Q: The target is a peptide-methionine (R)-S-oxide reductase from Acidimicrobiales, with this sequence: MQVSDHPDYRRTVETSSTTPDLTPDRATGLTPEQKRAAHAAANPDLSERLDAMAWHCTQEAGTEQAFTGIYWDEKRAGTYRCASCDATLFDSDDKFDSGCGWPSFTAPTHDRPTGEDVVDARTDSSHGMVRVETTCSACGAHLGHVFPDGPEPTGDRYCINSACIILEER

The starting binder is a nanobody, numbered sequentially along its chain: QVQLQESGGGLVQPGGSLRLSCAASGSIAGFATLGWYRQPPGKQREWVATITSGGRTYYADSVKGRFAISRDNAKNTVYLQMNDLKPEDTAVYYCNARDFDSESWGQGTQVTVSS

Predicted structure:
Amino acid sequence: MQVSDHPDYRRTVETSSTTPDLTPDRATGLTPEQKRAAHAAANPDLSERLDAMAWHCTQEAGTEQAFTGIYWDEKRAGTYRCASCDATLFDSDDKFDSGCGWPSFTAPTHDRPTGEDVVDARTDSSHGMVRVETTCSACGAHLGHVFPDGPEPTGDRYCINSACIILEER
Amino acid sequence: QVQLQESGGGLVQPGGSLRLSCAASGSIAGFATLGWYRQPPGKQREWVATITSGGRTYYADSVKGRFAISRDNAKNTVYLQMNDLKPEDTAVYYCNARDFDSESWGQGTQVTVSS
Repeated sequence: MQVSDHPDYRRTVETSSTTPDLTPDRATGLTPEQKRAAHAAANPDLSERLDAMAWHCTQEAGTEQAFTGIYWDEKRAGTYRCASCDATLFDSDDKFDSGCGWPSFTAPTHDRPTGEDVVDARTDSSHGMVRVETTCSACGAHLGHVFPDGPEPTGDRYCINSACIILEER
Repeated sequence: QVQLQESGGGLVQPGGSLRLSCAASGSIAGFATLGWYRQPPGKQREWVATITSGGRTYYADSVKGRFAISRDNAKNTVYLQMNDLKPEDTAVYYCNARDFDSESWGQGTQVTVSS
């Protein structure tokens, strides 16, 4: 059903009425930055619980250096949870070796009791370039980007900072 | 937009060696990674090897110890030395250059390993 508000990494965001200090969002209301601020306010220990790289990546939209994270070559079976809010985001069954230096997945987890996406996507404007940022739908944490050069069945490569996820081995 | 062109593919017997080259139309020194990928018959393209701008190299498990990626920035060329080739290494091999939000792919060169 294509009338859903499901993000497509090629689709641009549209918007609501906002003040100038807010980034436009999809019709769901809150921007990832607003979600992160609300999550941090509700979780005052977050800055102590997240180490510096996890904070930098999830809260400040940073990127760890390629091949330095702990999951780029990880092979164990399990689920990958958001480091900031513990939501389940990816499954090892969708993980593949991309060669890019970050853990890479063909899709977010399919285990969604309500059917809603667990990873949001939005266009990240750059001069002459278009990227699609991925964020945790629950708490707004920056995760990485999705690219259209992945393997079948999806054609997608979700390129995710290791510091933004935690493997729960099964 | 850099253009990449692979060469050096061909037919080789198991246990043999080939060296692939990838010539770039411009400087390769500024790309974050340069790499080789391959597409075996009837399968999806898979990662083979990467060399970073700092010179560190990384390999898929199936080729570790047998393949070596290198670069020559003065010639704007990336190489893949393939030793101890096996029938499962048969594929079209593609060169890739990747930067922050951009990537370029070559057209591919066929490697066939058969007795």

Every structure and binding outcome here is a computational prediction rather than a measurement.

What does F100Y do? In the starting design, this CDR3 phenylalanine only grazes the target's R131.

A: Predicted affinity decreases, and the variant has no reliable pose. Tyrosine adds just a hydroxyl to the ring, and such a marginal contact does not explain the loss. The starting design remains the reference, the best design so far and the base for each new variant.

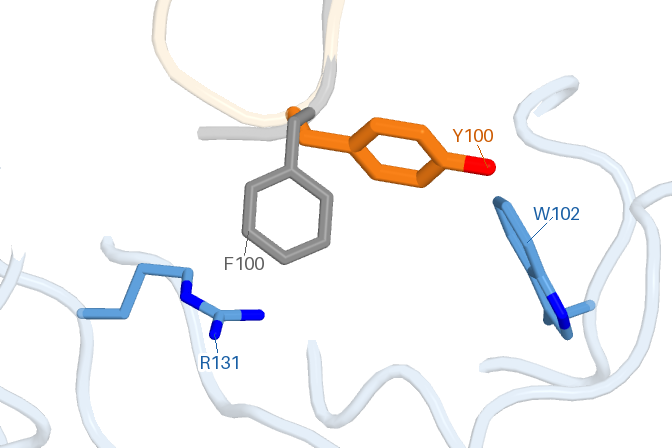
F100Y is laid onto the earlier design's pose near target W102 and R131, with the old side chain gray, the new one orange and target residues blue. Each close-up shows one of several predicted models, with close polar atoms joined by dashes; only those that persist from model to model count as bonds in the text.

Q: How about A29S, G30S and A32D together? These CDR1 positions have no steady contact with the target.

A: The variant scores above the reference and replaces it, so all three mutations carry forward. The new residues make no lasting contact either, and the binder's R98 loses a salt bridge to target D149. The contacts do not account for the gain. A more polar CDR1 may settle differently, but no single mutation can be credited.

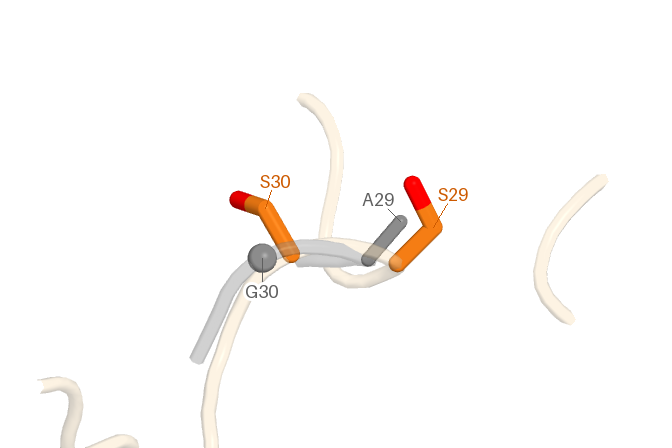
A29S and G30S are shown, with no target residue close enough to draw.

Q: Y58 in the binder's CDR2 packs against target F67 and W72. What happens with Y58R?

A: It is predicted to destabilize the complex severely, and no dependable pose emerges. The two target rings form a hydrophobic patch well suited to tyrosine. A flexible, charged arginine is probably a poor substitute there.

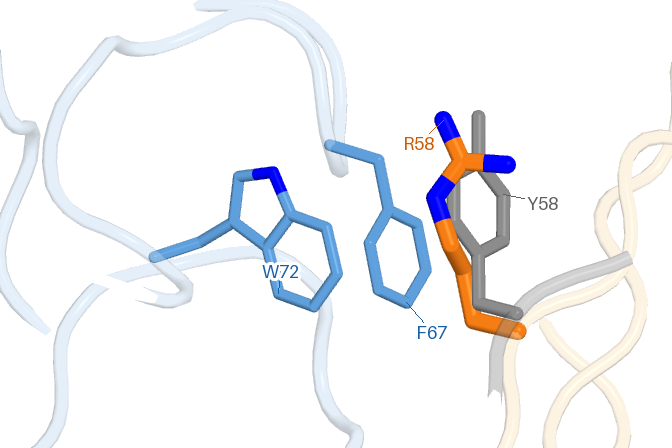
Y58R is shown with target F67 and W72.

Q: What about Y58I with F100K? In the reference, Y58 lies against those same two rings, and F100 rests on target M129.

A: This pair scores far below the reference, with the binder's placement uncertain. Isoleucine is hydrophobic but lacks a flat ring, while lysine brings a charge to a position beside methionine. Either could be costly, and their effects cannot be separated.

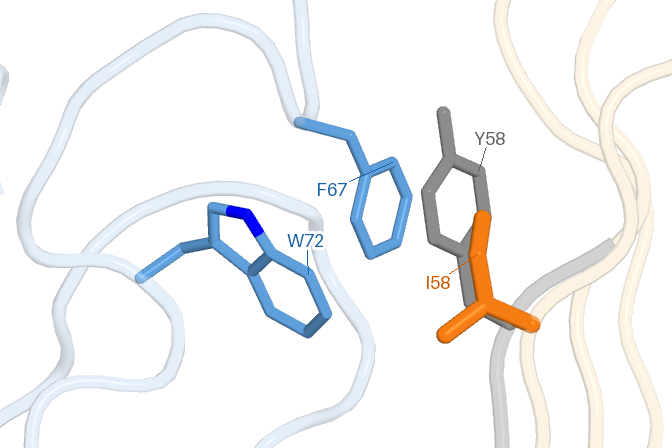
Y58I is shown with target F67 and W72.

Q: Suppose T33Q is combined with F100Y. T33 in CDR1 has no consistent target contact, while F100 packs against target M129.

A: Predicted affinity increases, and both mutations enter the reference. The binder's Q33 packs against target F67 and C100 and hydrogen-bonds to the backbone of C100. Its Y100 touches target T63 and forms a hydrogen bond with it.

Glutamine plausibly spans a gap that threonine cannot. F100Y alone scores below the starting design, but CDR1 has changed since then, so that comparison does not settle how the credit divides.

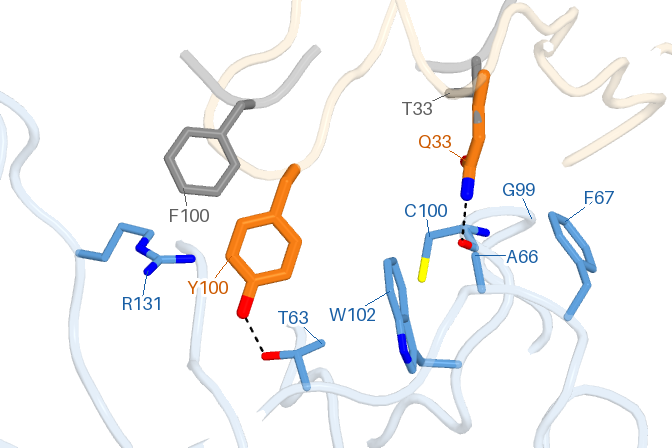
F100Y and T33Q are shown with target residues including T63, F67 and C100.

Q: The binder's D101, in CDR3, lies against target M129. How does D101S fare?

A: It falls far below the reference and yields no trustworthy pose. A simple packing contact hardly explains so large a loss. Aspartate may help shape CDR3, or its charge may favor the neighborhood of target R131, though no salt bridge is predicted.

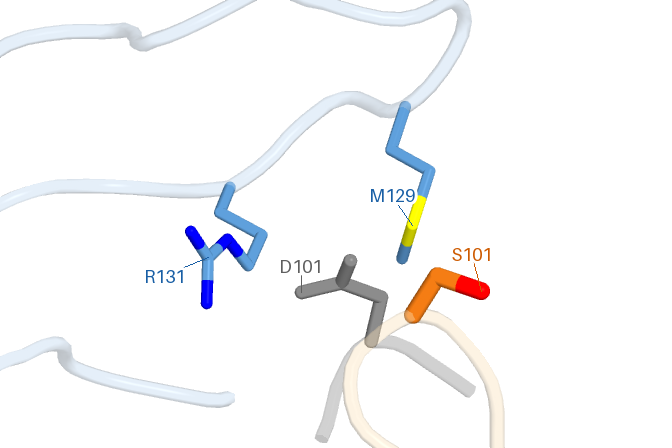
D101S is laid onto the earlier design's pose beside target M129 and R131.

Q: What is the effect of Q33G? The glutamine touches target F67 and C100 and bonds to the latter's backbone.

A: Predicted affinity decreases. Glycine has no side chain and keeps no steady contact with the target. This single mutation supports the inference that the glutamine contributes in its own right, so Q33 stays.

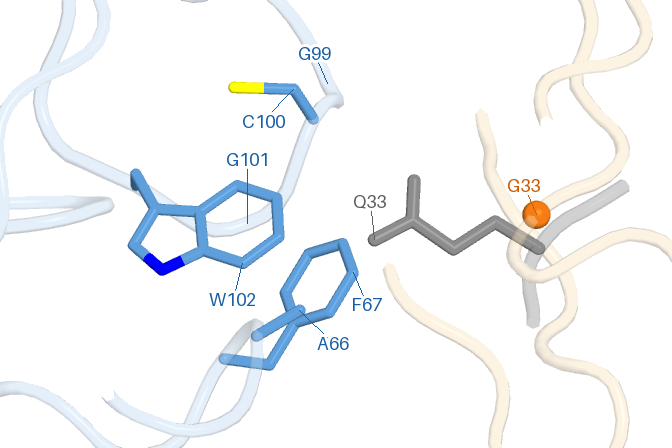
Q33G is shown with target residues including F67 and C100.

Q: Take T52S, R98M and D101N together. The binder's T52, in CDR2, packs against target F67, while its R98 and D101, in CDR3, touch target C100 and M129 respectively.

A: The combination is predicted to destabilize the complex greatly, and its pose is unresolved. Serine gives up a methyl group beside an aromatic ring, and the other two mutations each remove a charge. Losing D101 is a plausible contributor, given the serine variant there, but none of the three is isolated.

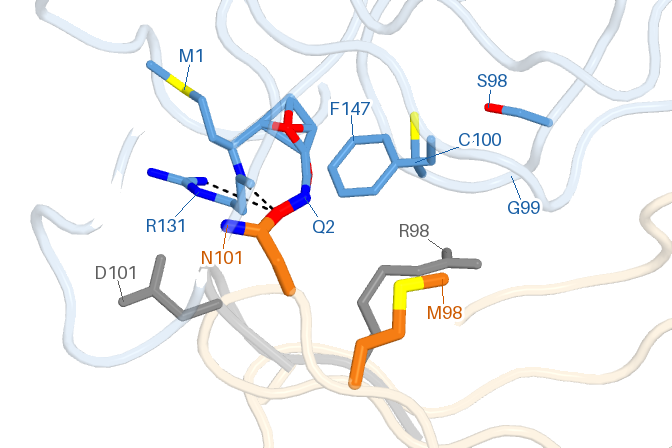
D101N and R98M are shown with target residues including C100 and R131.

Q: And Q33N? This shortens the side chain that packs against target F67 and C100 and hydrogen-bonds to the C100 backbone.

A: The variant scores below the reference. Asparagine keeps the backbone hydrogen bond but loses the packing against both residues. The amide alone seems insufficient, and glutamine's extra methylene probably lets it bond and pack at once.

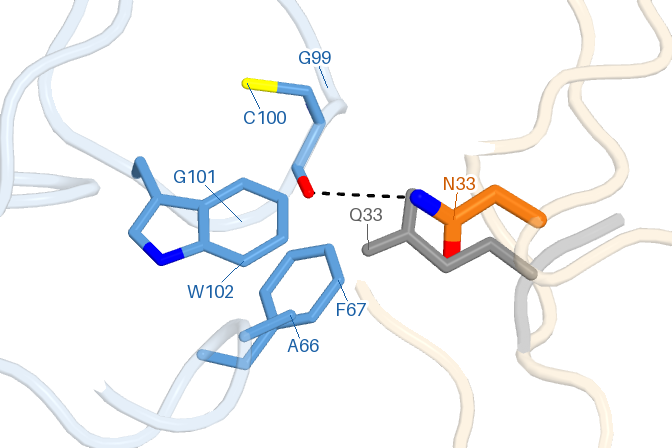
Q33N is shown with target residues including F67 and C100.

Q: What comes of R98K with Y100W? The binder's R98 rests on target C100, and its Y100 both packs and hydrogen-bonds with target T63.

A: Predicted affinity decreases sharply, with no credible pose to inspect. Lysine preserves the charge but not arginine's broad, flat tip, and tryptophan trades the hydroxyl for a larger ring system. Either change might disturb the fit of CDR3.

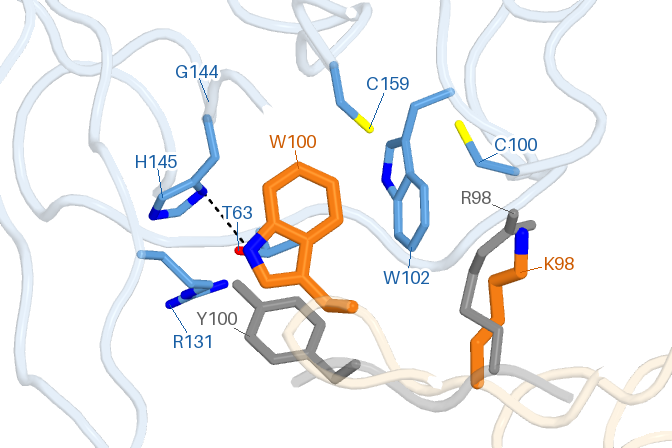
Y100W and R98K are shown with target residues including T63, C100 and R131.

Q: How does D101V compare? It puts a hydrophobic side chain where the binder's aspartate meets target M129.

A: It scores far below the reference, and the binder cannot be placed with confidence. Valine might seem a natural partner for methionine, yet it fares badly, as polar serine does. That suggests something particular to aspartate, perhaps its charge or its influence on the loop's shape.

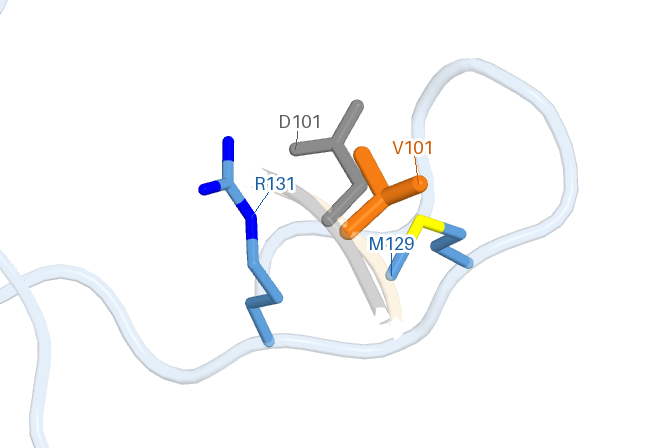
D101V is laid onto the earlier design's pose beside target M129 and R131.

Q: What about Y58V by itself, at the tyrosine that packs against target F67 and W72?

A: It is predicted to destabilize the complex. Valine still touches both rings, and the binder's R56 gains a hydrogen bond to the backbone of target F67, but the reference stays ahead. A small branched side chain probably covers this patch less fully than an aromatic ring.

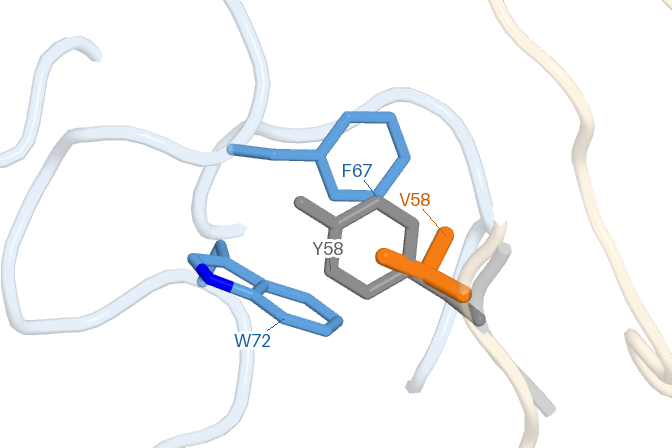
Y58V is shown with target F67 and W72.

Q: E103 in the binder's CDR3 sits close to target D149, another negative charge. What does E103N do?

A: Predicted affinity increases, making this variant the reference. N103 forms a hydrogen bond with target D149. The likely reason is that a neutral amide both removes the repulsion and offers the carboxylate a hydrogen-bond donor.

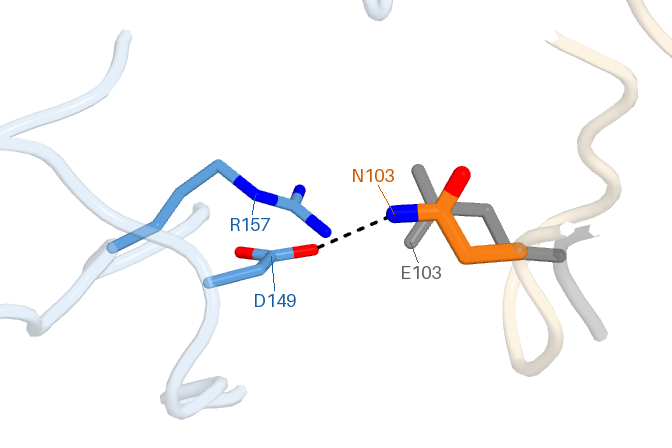
E103N is shown with target D149 and R157.

Q: R56, in the binder's CDR2, has no stable target contact in the reference. What happens with R56G?

A: The variant scores above the reference, and the mutation is kept. Glycine makes no steady contact either, but the pose shifts. The binder's Y100 now lies against target M129 and R131 instead of T63, and Q33 keeps its hold on target C100 while leaving F67. Glycine may let CDR2 relax, though the contacts give no direct explanation for the gain.

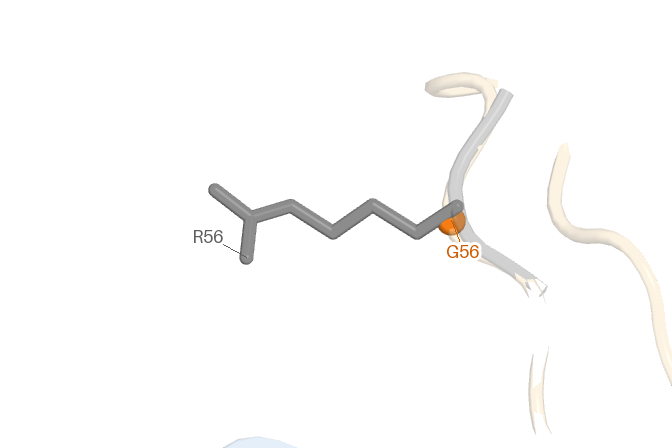
R56G is shown, with no target residue close enough to draw.

Q: Consider Q33R with Y100W. The binder's Q33 packs against target C100 and bonds to its backbone, and its Y100 contacts target M129 and R131.

A: Together they are predicted to destabilize the complex, and the pose moves. R33 packs against target C100 and W102 but lacks the backbone hydrogen bond. W100 touches target H127, G128 and M129, leaving R131. The larger side chains find new neighbors that apparently do not repay what is lost, although neither mutation can be blamed alone.

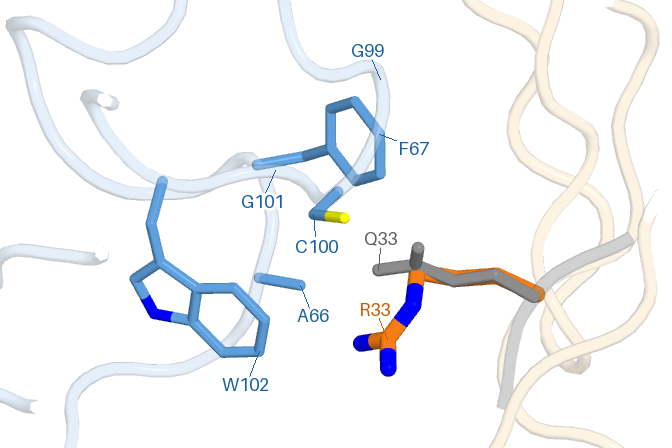
Q33R is shown with target residues including C100 and W102.

Q: How does Q33D fare, replacing the glutamine that packs and hydrogen-bonds with target C100?

A: Predicted affinity decreases. Aspartate only brushes target C100, and the hydrogen bond disappears. It is shorter than glutamine and has no amide to donate a hydrogen bond, which probably makes it a poor match for this stretch of backbone.

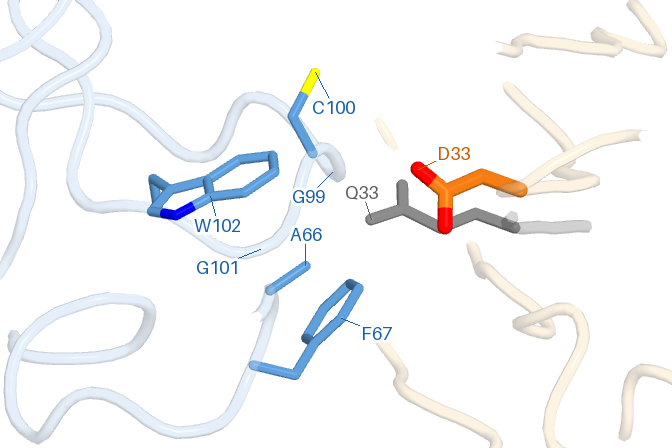
Q33D is shown with target residues including G99, C100 and G101.

Q: What about Q33F, Y58M and D101E together? The binder's Q33 bonds and packs with target C100, Y58 lies against target F67 and W72, and D101 touches target M129.

A: The variant scores far below the reference and has no reliable pose. Phenylalanine cannot make glutamine's side-chain hydrogen bond, methionine gives up the aromatic ring, and glutamate holds its charge farther out. Each of these positions is sensitive to single mutations, so the loss could come from any or all of them.

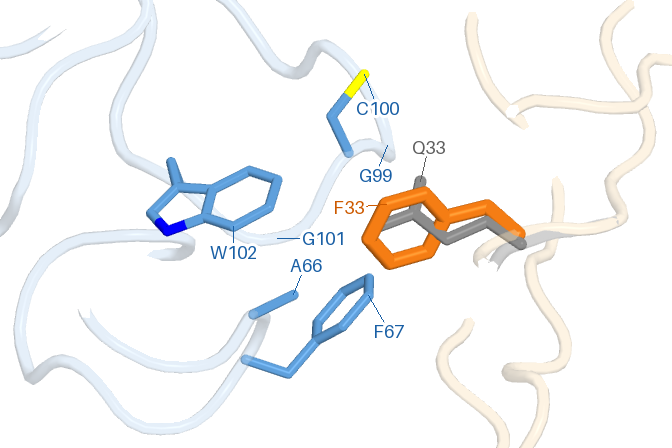
Q33F is laid onto the earlier design's pose near target residues including F67 and C100.

Q: Which design is the best overall?

A: The reference that includes R56G, which carries A29S, G30S, A32D, T33Q, R56G, F100Y and E103N. It scores far above the starting design, and its interface is predicted with confidence.

Its sequence is: QVQLQESGGGLVQPGGSLRLSCAASGSISSFDQLGWYRQPPGKQREWVATITSGGGTYYADSVKGRFAISRDNAKNTVYLQMNDLKPEDTAVYYCNARDYDSNSWGQGTQVTVSS

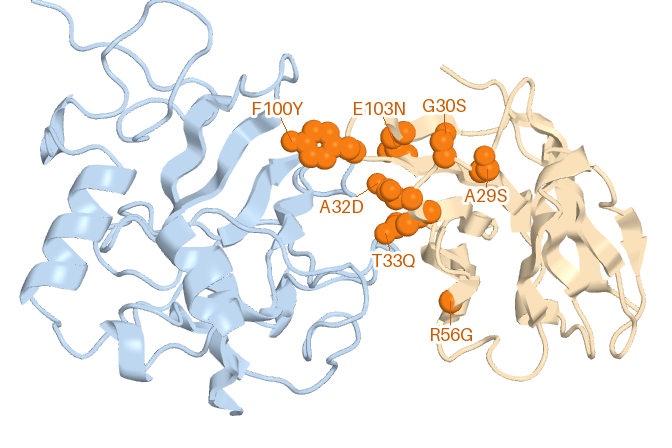
The final complex is shown with the target pale blue, the binder pale orange and the side chains that differ from the start as orange spheres.

Q: What does this target want from a binder?

A: The predictions favor aromatic packing against target F67 and W72, together with hydrogen bonds to the backbone of the target loop from S98 to C100. The binder's Y58 covers both rings, T50 and T52 touch F67, and framework W47 lies against W72 and D97 through G99. Binder Y37, T50 and Q33 bond to the backbones of target S98, G99 and C100 respectively, and Q44 to that of E152. The framework residues and T50 are never varied, so their importance is inferred from contacts alone.

At binder position 33, the predictions favor glutamine, an amide long enough to pack as well as bond. In CDR3, they favor aspartate at 101 beside target M129 and a neutral donor at 103 facing target D149. The binder's Y100 packs against target M129 and R131, though its benefit may depend on the surrounding sequence. Its R98 touches target C100 despite a nearby like charge, R157, and is replaced only in combinations, which score far lower. Away from direct contact, glycine at 56 and a more polar CDR1 are favored for reasons that remain unclear.

The predictions argue against shortening Q33, removing the ring at 58, replacing D101, or placing a negative charge next to target D149.